Student: How does a small helical binder grip a site that mixes exposed greasy side chains, open backbone and charges of both signs? The target is a transcription factor zinc-finger domain-containing protein from the Nitrospinae/Tectomicrobia group.

Target sequence: MTADERRLLCPTCGMMIPIPDGTRPGDMFECPNCAGIMLRLGEKNGEEVLLPVQMISCPSCGERIPIDEETPVGTAVRHDGVDYVLTKEFGAFALEAV

Starting minibinder: SSFKERLLEIARRTPNPKAFQIKAGKLIQEGGGLEELPEEERRELKRLLRENPEEAKEWYLRRAES

Modelled complex:
Amino acid sequence: MTADERRLLCPTCGMMIPIPDGTRPGDMFECPNCAGIMLRLGEKNGEEVLLPVQMISCPSCGERIPIDEETPVGTAVRHDGVDYVLTKEFGAFALEAV
Amino acid sequence: SSFKERLLEIARRTPNPKAFQIKAGKLIQEGGGLEELPEEERRELKRLLRENPEEAKEWYLRRAES
């Protein structure tokens, strides 16, 4: 009980979730309540917040690319020497080659 | 596994509706399986995934139990 547990609101499920020890600004971790939803530790108005992130696969090389969920559709993404445009259907991001 | 079986596994293992929407959407993007559903079911699944992911998950679970 002597150690404070840092908790922040997951914007996806609405639960206050524990932040893993050693998490630094910009780090990502998976929400324990939202299996498959990644969160980034961020800041708004001087306060720490959790921001939702989707991990998507580069169509060319297969590497996982983190894309913040707030990223607008149509955003240009360059990875592994290939230019893509961010798309979204049924809630899921994807990259389409230009 | 069939598209229906894969989607059912996702629905059972994914309690959060938004997470379900994203995983179901990725399954649809993989292609090669959505056509296994009758046309009316395909339309309803797509509509619910766009408009109401919580209802989409519950709708699909009910169908799997029948």

Tutor: It has to cover the grease while finding partners for the polar groups. The binder's second helix lies across the target's Ile37, Gln54 and Phe90, and its third also meets that phenylalanine. Every structure and binding outcome here is computed, not measured. Each variant is compared with the parent, the best design so far.

Student: The binder's Pro15 grazes target Asn33, and its Gln29 hydrogen-bonds to the backbone of target Ala92. Do arginine in place of Pro15 and leucine in place of Gln29 together impair binding?

Tutor: No, predicted binding improves, and this becomes the parent. Leu29 rests against target Phe90 and Ala92, while Arg15 finds no lasting partner. Binder Glu30 gains a hydrogen bond to the target's Ser57 backbone and a salt bridge with its Arg64. Nonpolar packing plausibly helps, but neither swap can be credited alone.

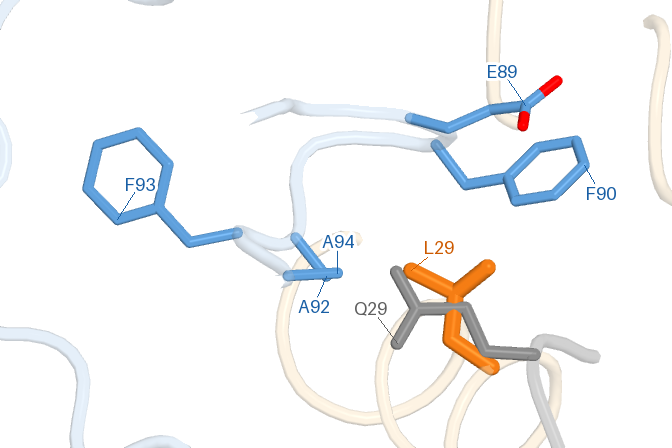
Leucine in place of Gln29 near target Phe90 and Ala92, with the old side chain gray, the new one orange and target residues blue. The close-ups each come from a single predicted structure, whose polar contacts are dashed; the description keeps to bonds found in a majority of the models.

Student: Binder Lys18 forms a salt bridge with target Glu69. Does glutamate in place of Lys18 reduce binding?

Tutor: Yes, it reduces predicted binding. Glu18 holds nothing on the target, and several contacts elsewhere go, including Leu29's with target Phe90. An attraction has probably become a repulsion.

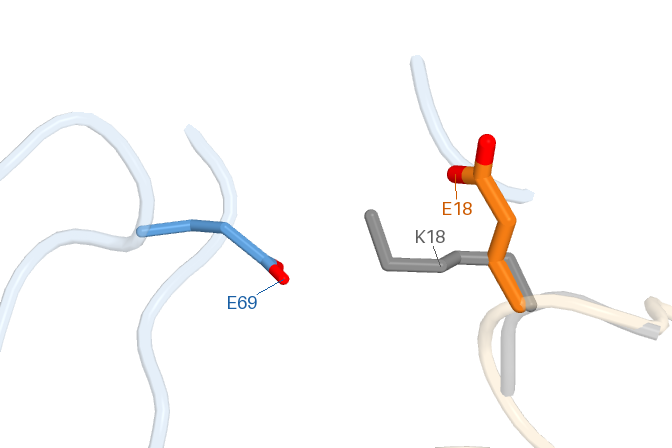
Glutamate in place of Lys18, with target Glu69.

Student: Binder Ala19 sits against target Ile37. What is expected of tryptophan in place of Ala19?

Tutor: Binding is predicted to be weaker than the parent's. Trp19 reaches the target's Thr12, Ile37, Pro52 and Gln54, but Leu29 loses target Ala92 and Glu30 loses the target's Ser57 backbone. The large ring may shift the helix, spoiling the fit farther along.

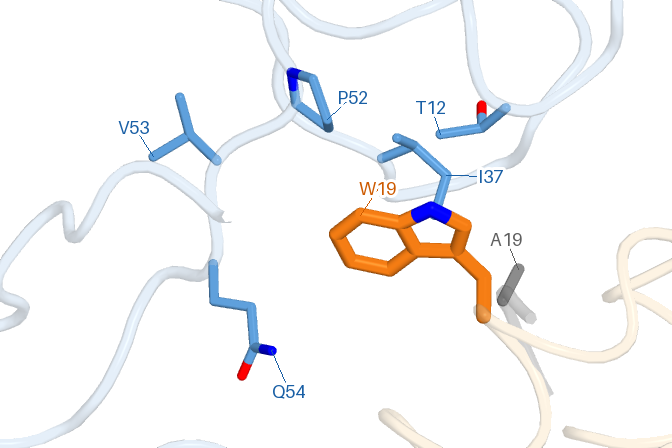
Tryptophan in place of Ala19, with target Thr12, Ile37, Pro52 and Gln54.

Student: Binder Lys26 lightly brushes the target's Gln54, Met55, Ile56 and Ala92. Where does a variant with tyrosine in place of Lys26 and isoleucine in place of Ala19, beside target Ile37, stand?

Tutor: Far behind the parent in the predictions, with no reliable placement on the target. Added bulk could be responsible at either position or both.

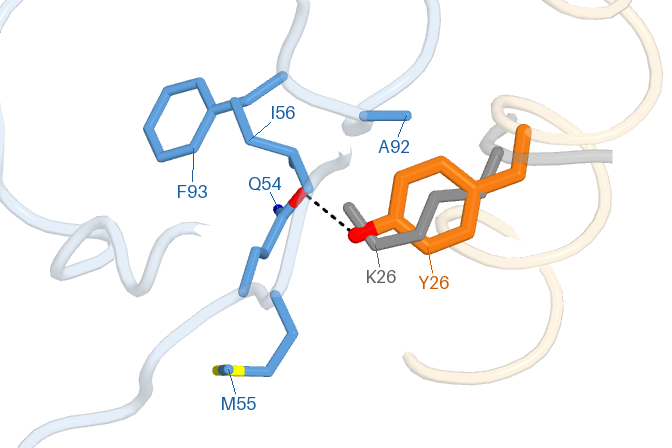
Tyrosine in place of Lys26, with target Gln54, Met55, Ile56 and Ala92.

Student: Is glutamine in place of Lys18, the partner of target Glu69, a good or bad idea?

Tutor: Bad, as predicted binding drops. Gln18 touches target Thr12, but the salt bridge is gone, and Glu30 loses its links to target Ser57 and Arg64. Since neutral and negative replacements both suffer, the positive charge itself seems useful.

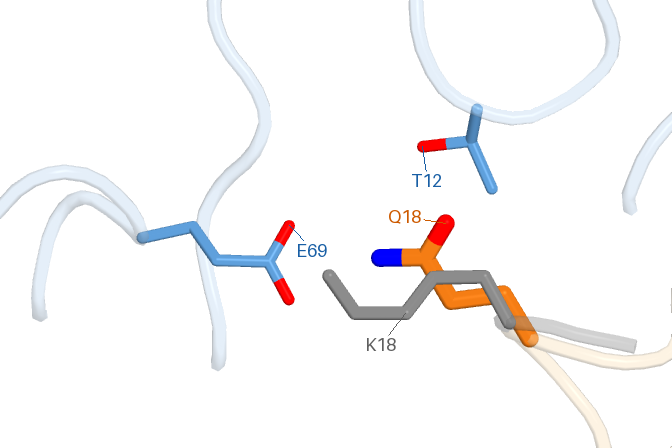
Glutamine in place of Lys18, with target Thr12 and Glu69.

Student: Tyr60, in the binder's fourth helix, has no regular contact with the target. Is binding preserved with phenylalanine in place of Tyr60?

Tutor: Preserved and improved in the model, so this is the new parent. Phe60 also stays off the target, and the contacts don't explain the gain.

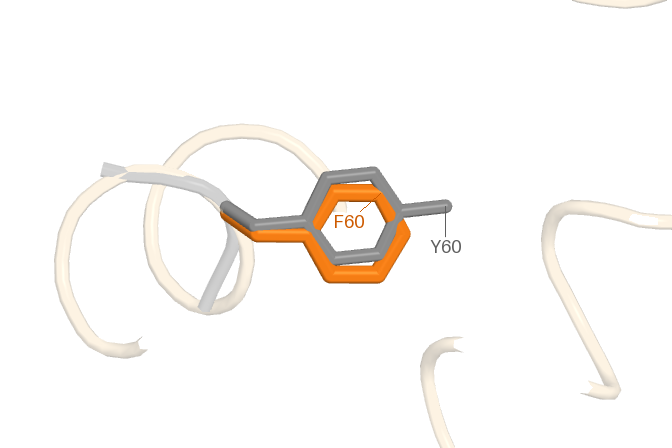
Phenylalanine in place of Tyr60, with no target residue near enough to draw.

Student: In this parent, Lys26 hydrogen-bonds to the target's Met55 backbone near its Arg64, and binder Lys46 lies against target Phe90. Do arginine in place of Lys26 and tyrosine in place of Lys46 impair binding?

Tutor: Yes, predicted binding is greatly impaired. Arg26 trades that bond for others to the target's Gln54 and Phe93 backbone, and leans on its Ile56. Tyr46 still meets target Phe90, but Leu29 no longer does. Either larger side chain might disturb the fit.

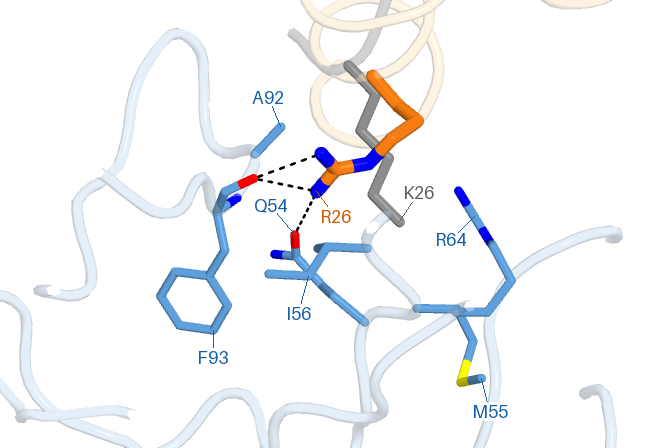
Arginine in place of Lys26, with target Gln54, Met55, Ile56, Arg64 and Phe93.

Student: Binder Ile28 also presses against target Phe90. Does arginine in place of Ile28 reduce binding?

Tutor: Yes, sharply, by prediction, and the complex has no trustworthy arrangement. A long, charged side chain is probably a poor substitute for compact hydrocarbon beside that ring.

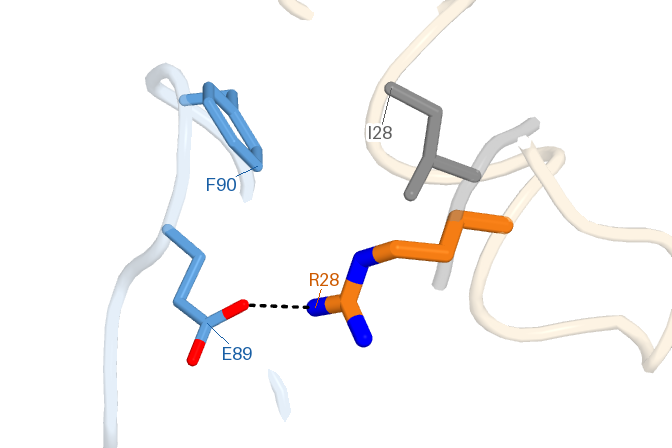
Arginine in place of Ile28, with target Glu89 and Phe90.

Student: What is the outlook for glutamine in place of Lys26, which bonds to the target's Met55 backbone close to its positive Arg64?

Tutor: Binding is predicted to improve, and this variant becomes the parent. Gln26 keeps the backbone hydrogen bond without bringing like charges together. That relief presumably outweighs the loss of Asn16's contact with target Cys13 and Lys23's bond to the target's Ala35 backbone.

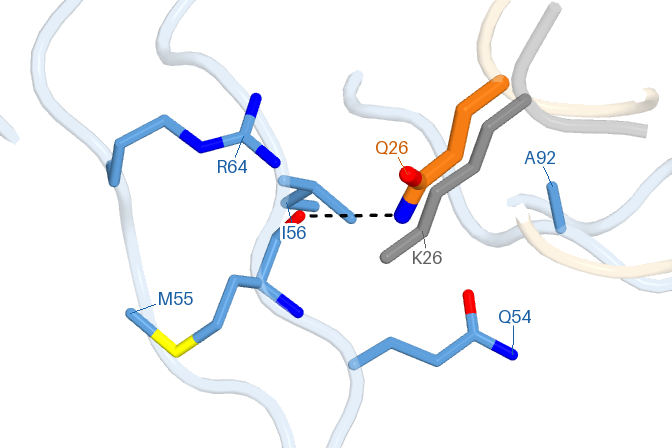
Glutamine in place of Lys26, with target Met55 and Arg64.

Student: Leu49, on the binder's third helix, touches target Phe90. Where does phenylalanine in place of Leu49 leave the design?

Tutor: Far behind the parent in predicted binding. Phe49 still touches the ring, and the contacts just lost at Asn16 and Lys23 return. But binder Arg50 leaves target Phe90, and Glu30 loses target Ser57 and Arg64. The extra bulk may tilt the binder.

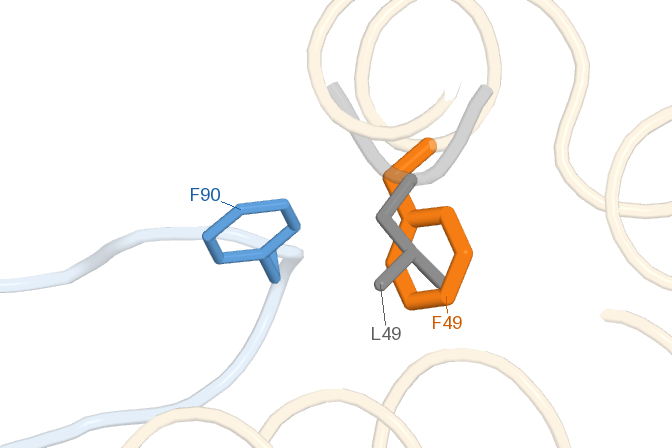
Phenylalanine in place of Leu49, with target Phe90.

Student: Binder Lys23 rests on target Gly36, also near target Arg64. Is alanine in place of Lys23 a good or bad idea?

Tutor: Neither, as modelled binding holds steady, and the parent stays. Ala23 falls out of contact and Glu30 loses the target's Ser57 backbone, while Asn16 gains a backbone bond with target Cys34 and Lys18 meets target Ile37. These changes, with less charge repulsion, may cancel out.

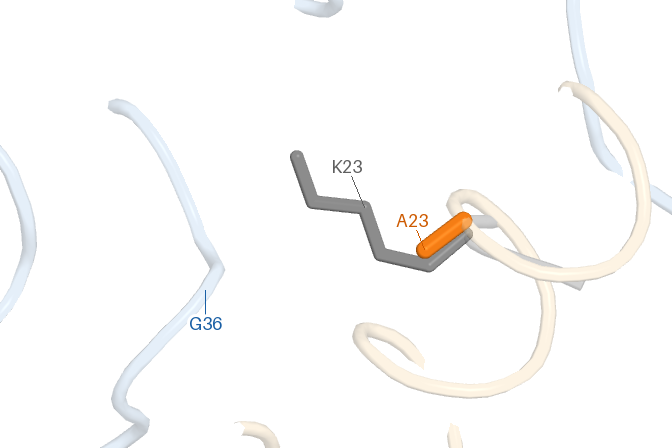
Alanine in place of Lys23, with target Gly36.

Student: Arg62, in the binder's fourth helix, has no persistent target partner. Is binding preserved with glutamate in place of Arg62?

Tutor: Yes, essentially, in the prediction. Glu62 has no partner either, which probably explains why reversing the charge matters so little. The parent keeps arginine.

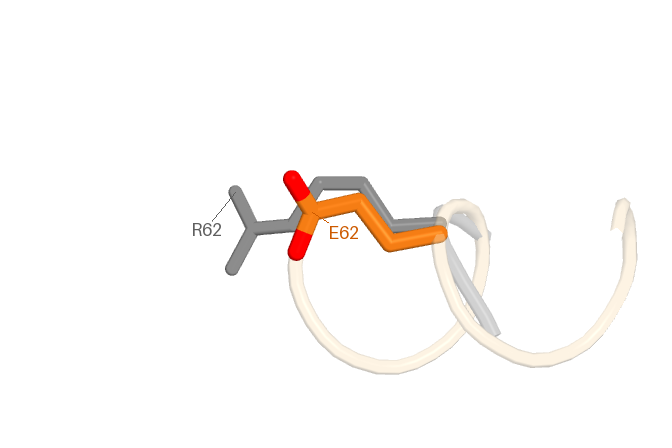
Glutamate in place of Arg62, with no target residue near enough to draw.

Student: Arg13, in the binder's first helix, skims target Ala35. Does lysine in place of Arg13 impair binding?

Tutor: No, expected binding is intact, though the swap is not kept. Lys13 only skims target Cys34 and Ala35, so little seems to change.

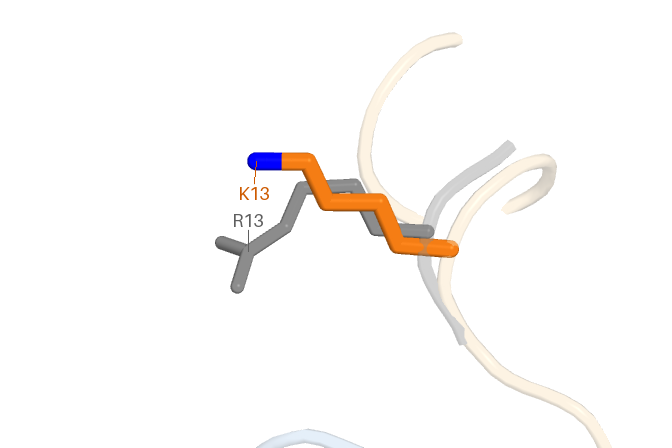
Lysine in place of Arg13, with no target residue near enough to draw.

Student: Binder Gln26 hydrogen-bonds to the target's Met55 backbone. Does aspartate in place of Gln26 reduce binding?

Tutor: Yes, predicted binding falls steeply. Asp26 merely grazes target Ala92, and Glu30 loses target Ser57 and Arg64. A negative charge might seem to suit that arginine, but aspartate is short and cannot donate a hydrogen bond to a backbone carbonyl.

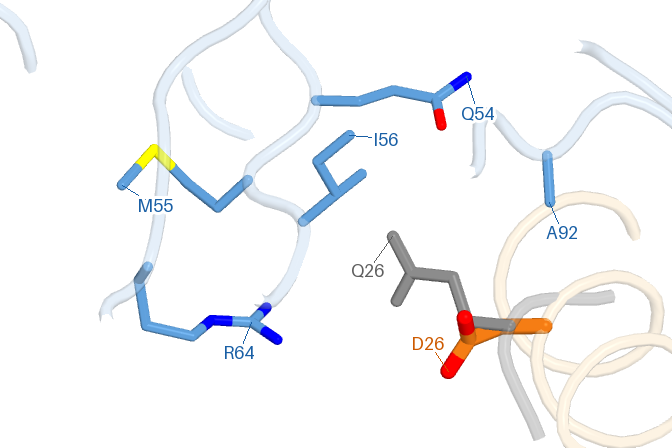
Aspartate in place of Gln26, with target Met55, Arg64 and Ala92.

Student: What is expected of serine in place of Gln26, with the same backbone bond at stake?

Tutor: Its predicted binding is weaker than the parent's. Ser26 only brushes target Ala92, and Glu30 loses the same partners, although Lys23 regains the target's Ala35 backbone. Serine can donate a hydrogen bond, so reach appears to matter too.

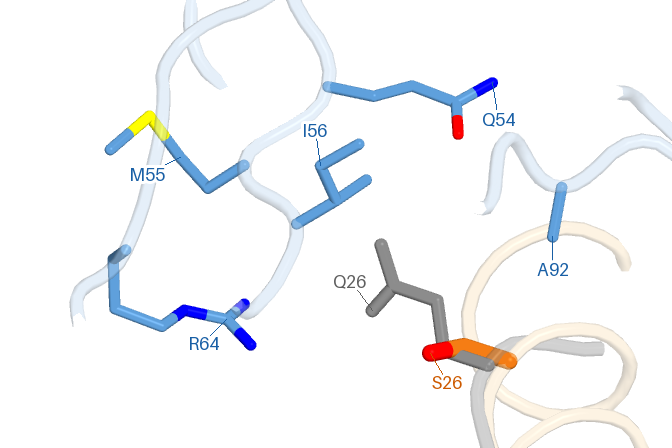
Serine in place of Gln26, with target Met55, Arg64 and Ala92.

Student: Binder Leu29 nestles against the target's Glu89, Phe90 and Ala92. Where does tyrosine in place of Leu29 stand?

Tutor: Far behind the parent, as computed. Tyr29 gives up those neighbours and lies against target Ala94. The ring is probably too large for the space leucine occupies.

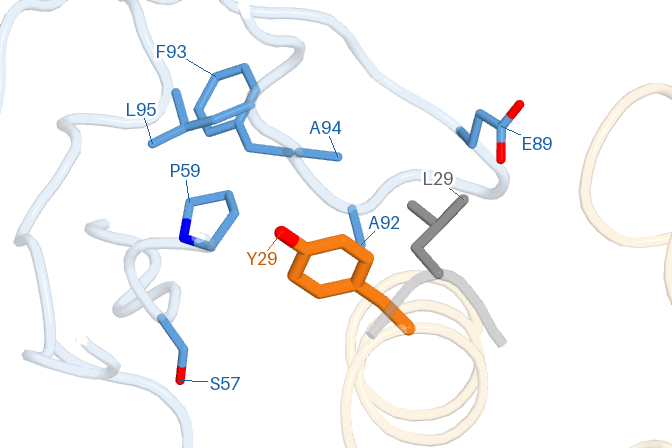
Tyrosine in place of Leu29, with target Glu89, Ala92 and Ala94.

Student: Is alanine in place of Arg13, with its faint contact to target Ala35, a good or bad idea?

Tutor: Neither, since predicted binding is about level, and the parent stands. Ala13 keeps the faint contact, suggesting that length and charge matter little here.

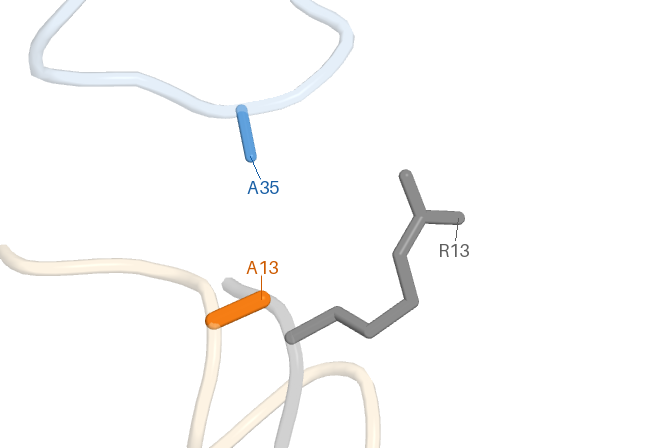
Alanine in place of Arg13, with target Ala35.

Student: Which design is best overall?

Tutor: The one carrying Arg15, Gln26, Leu29 and Phe60. It is predicted to bind far better than the start, with a confidently modelled interface in which Arg15 now rests against target Cys34 and Ala35.

Final sequence: SSFKERLLEIARRTRNPKAFQIKAGQLILEGGGLEELPEEERRELKRLLRENPEEAKEWFLRRAES

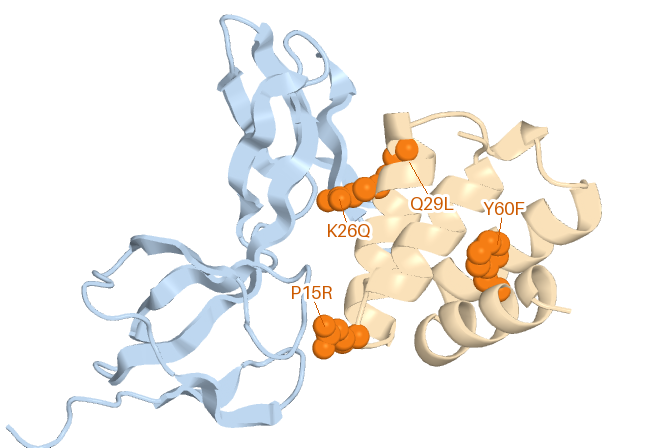
The final complex, with the target pale blue, the binder pale orange and side chains that differ from the start as orange spheres.

Student: What does this target want from a binder?

Tutor: The predictions favor surrounding the target's Phe90 with aliphatic side chains, Ile28, Leu29 and Leu49, supported by Gln21, Lys46 and Arg50. They favor small Ala19 against target Ile37, and positive Lys18 opposite target Glu69. Position 26 does best with a long, neutral hydrogen-bond donor that reaches the target's Met55 backbone. Glu30 pairs with target Ser57 and Arg64, links that many lower-ranked variants lose, though it is never swapped itself.

Binder positions 13, 23 and 62 tolerate the swaps tried, and Phe60 helps for reasons the contacts leave open. The predictions disfavor aromatic rings at 19, 29 and 49, arginine at 28, short side chains at 26, and giving up the positive charge at 18.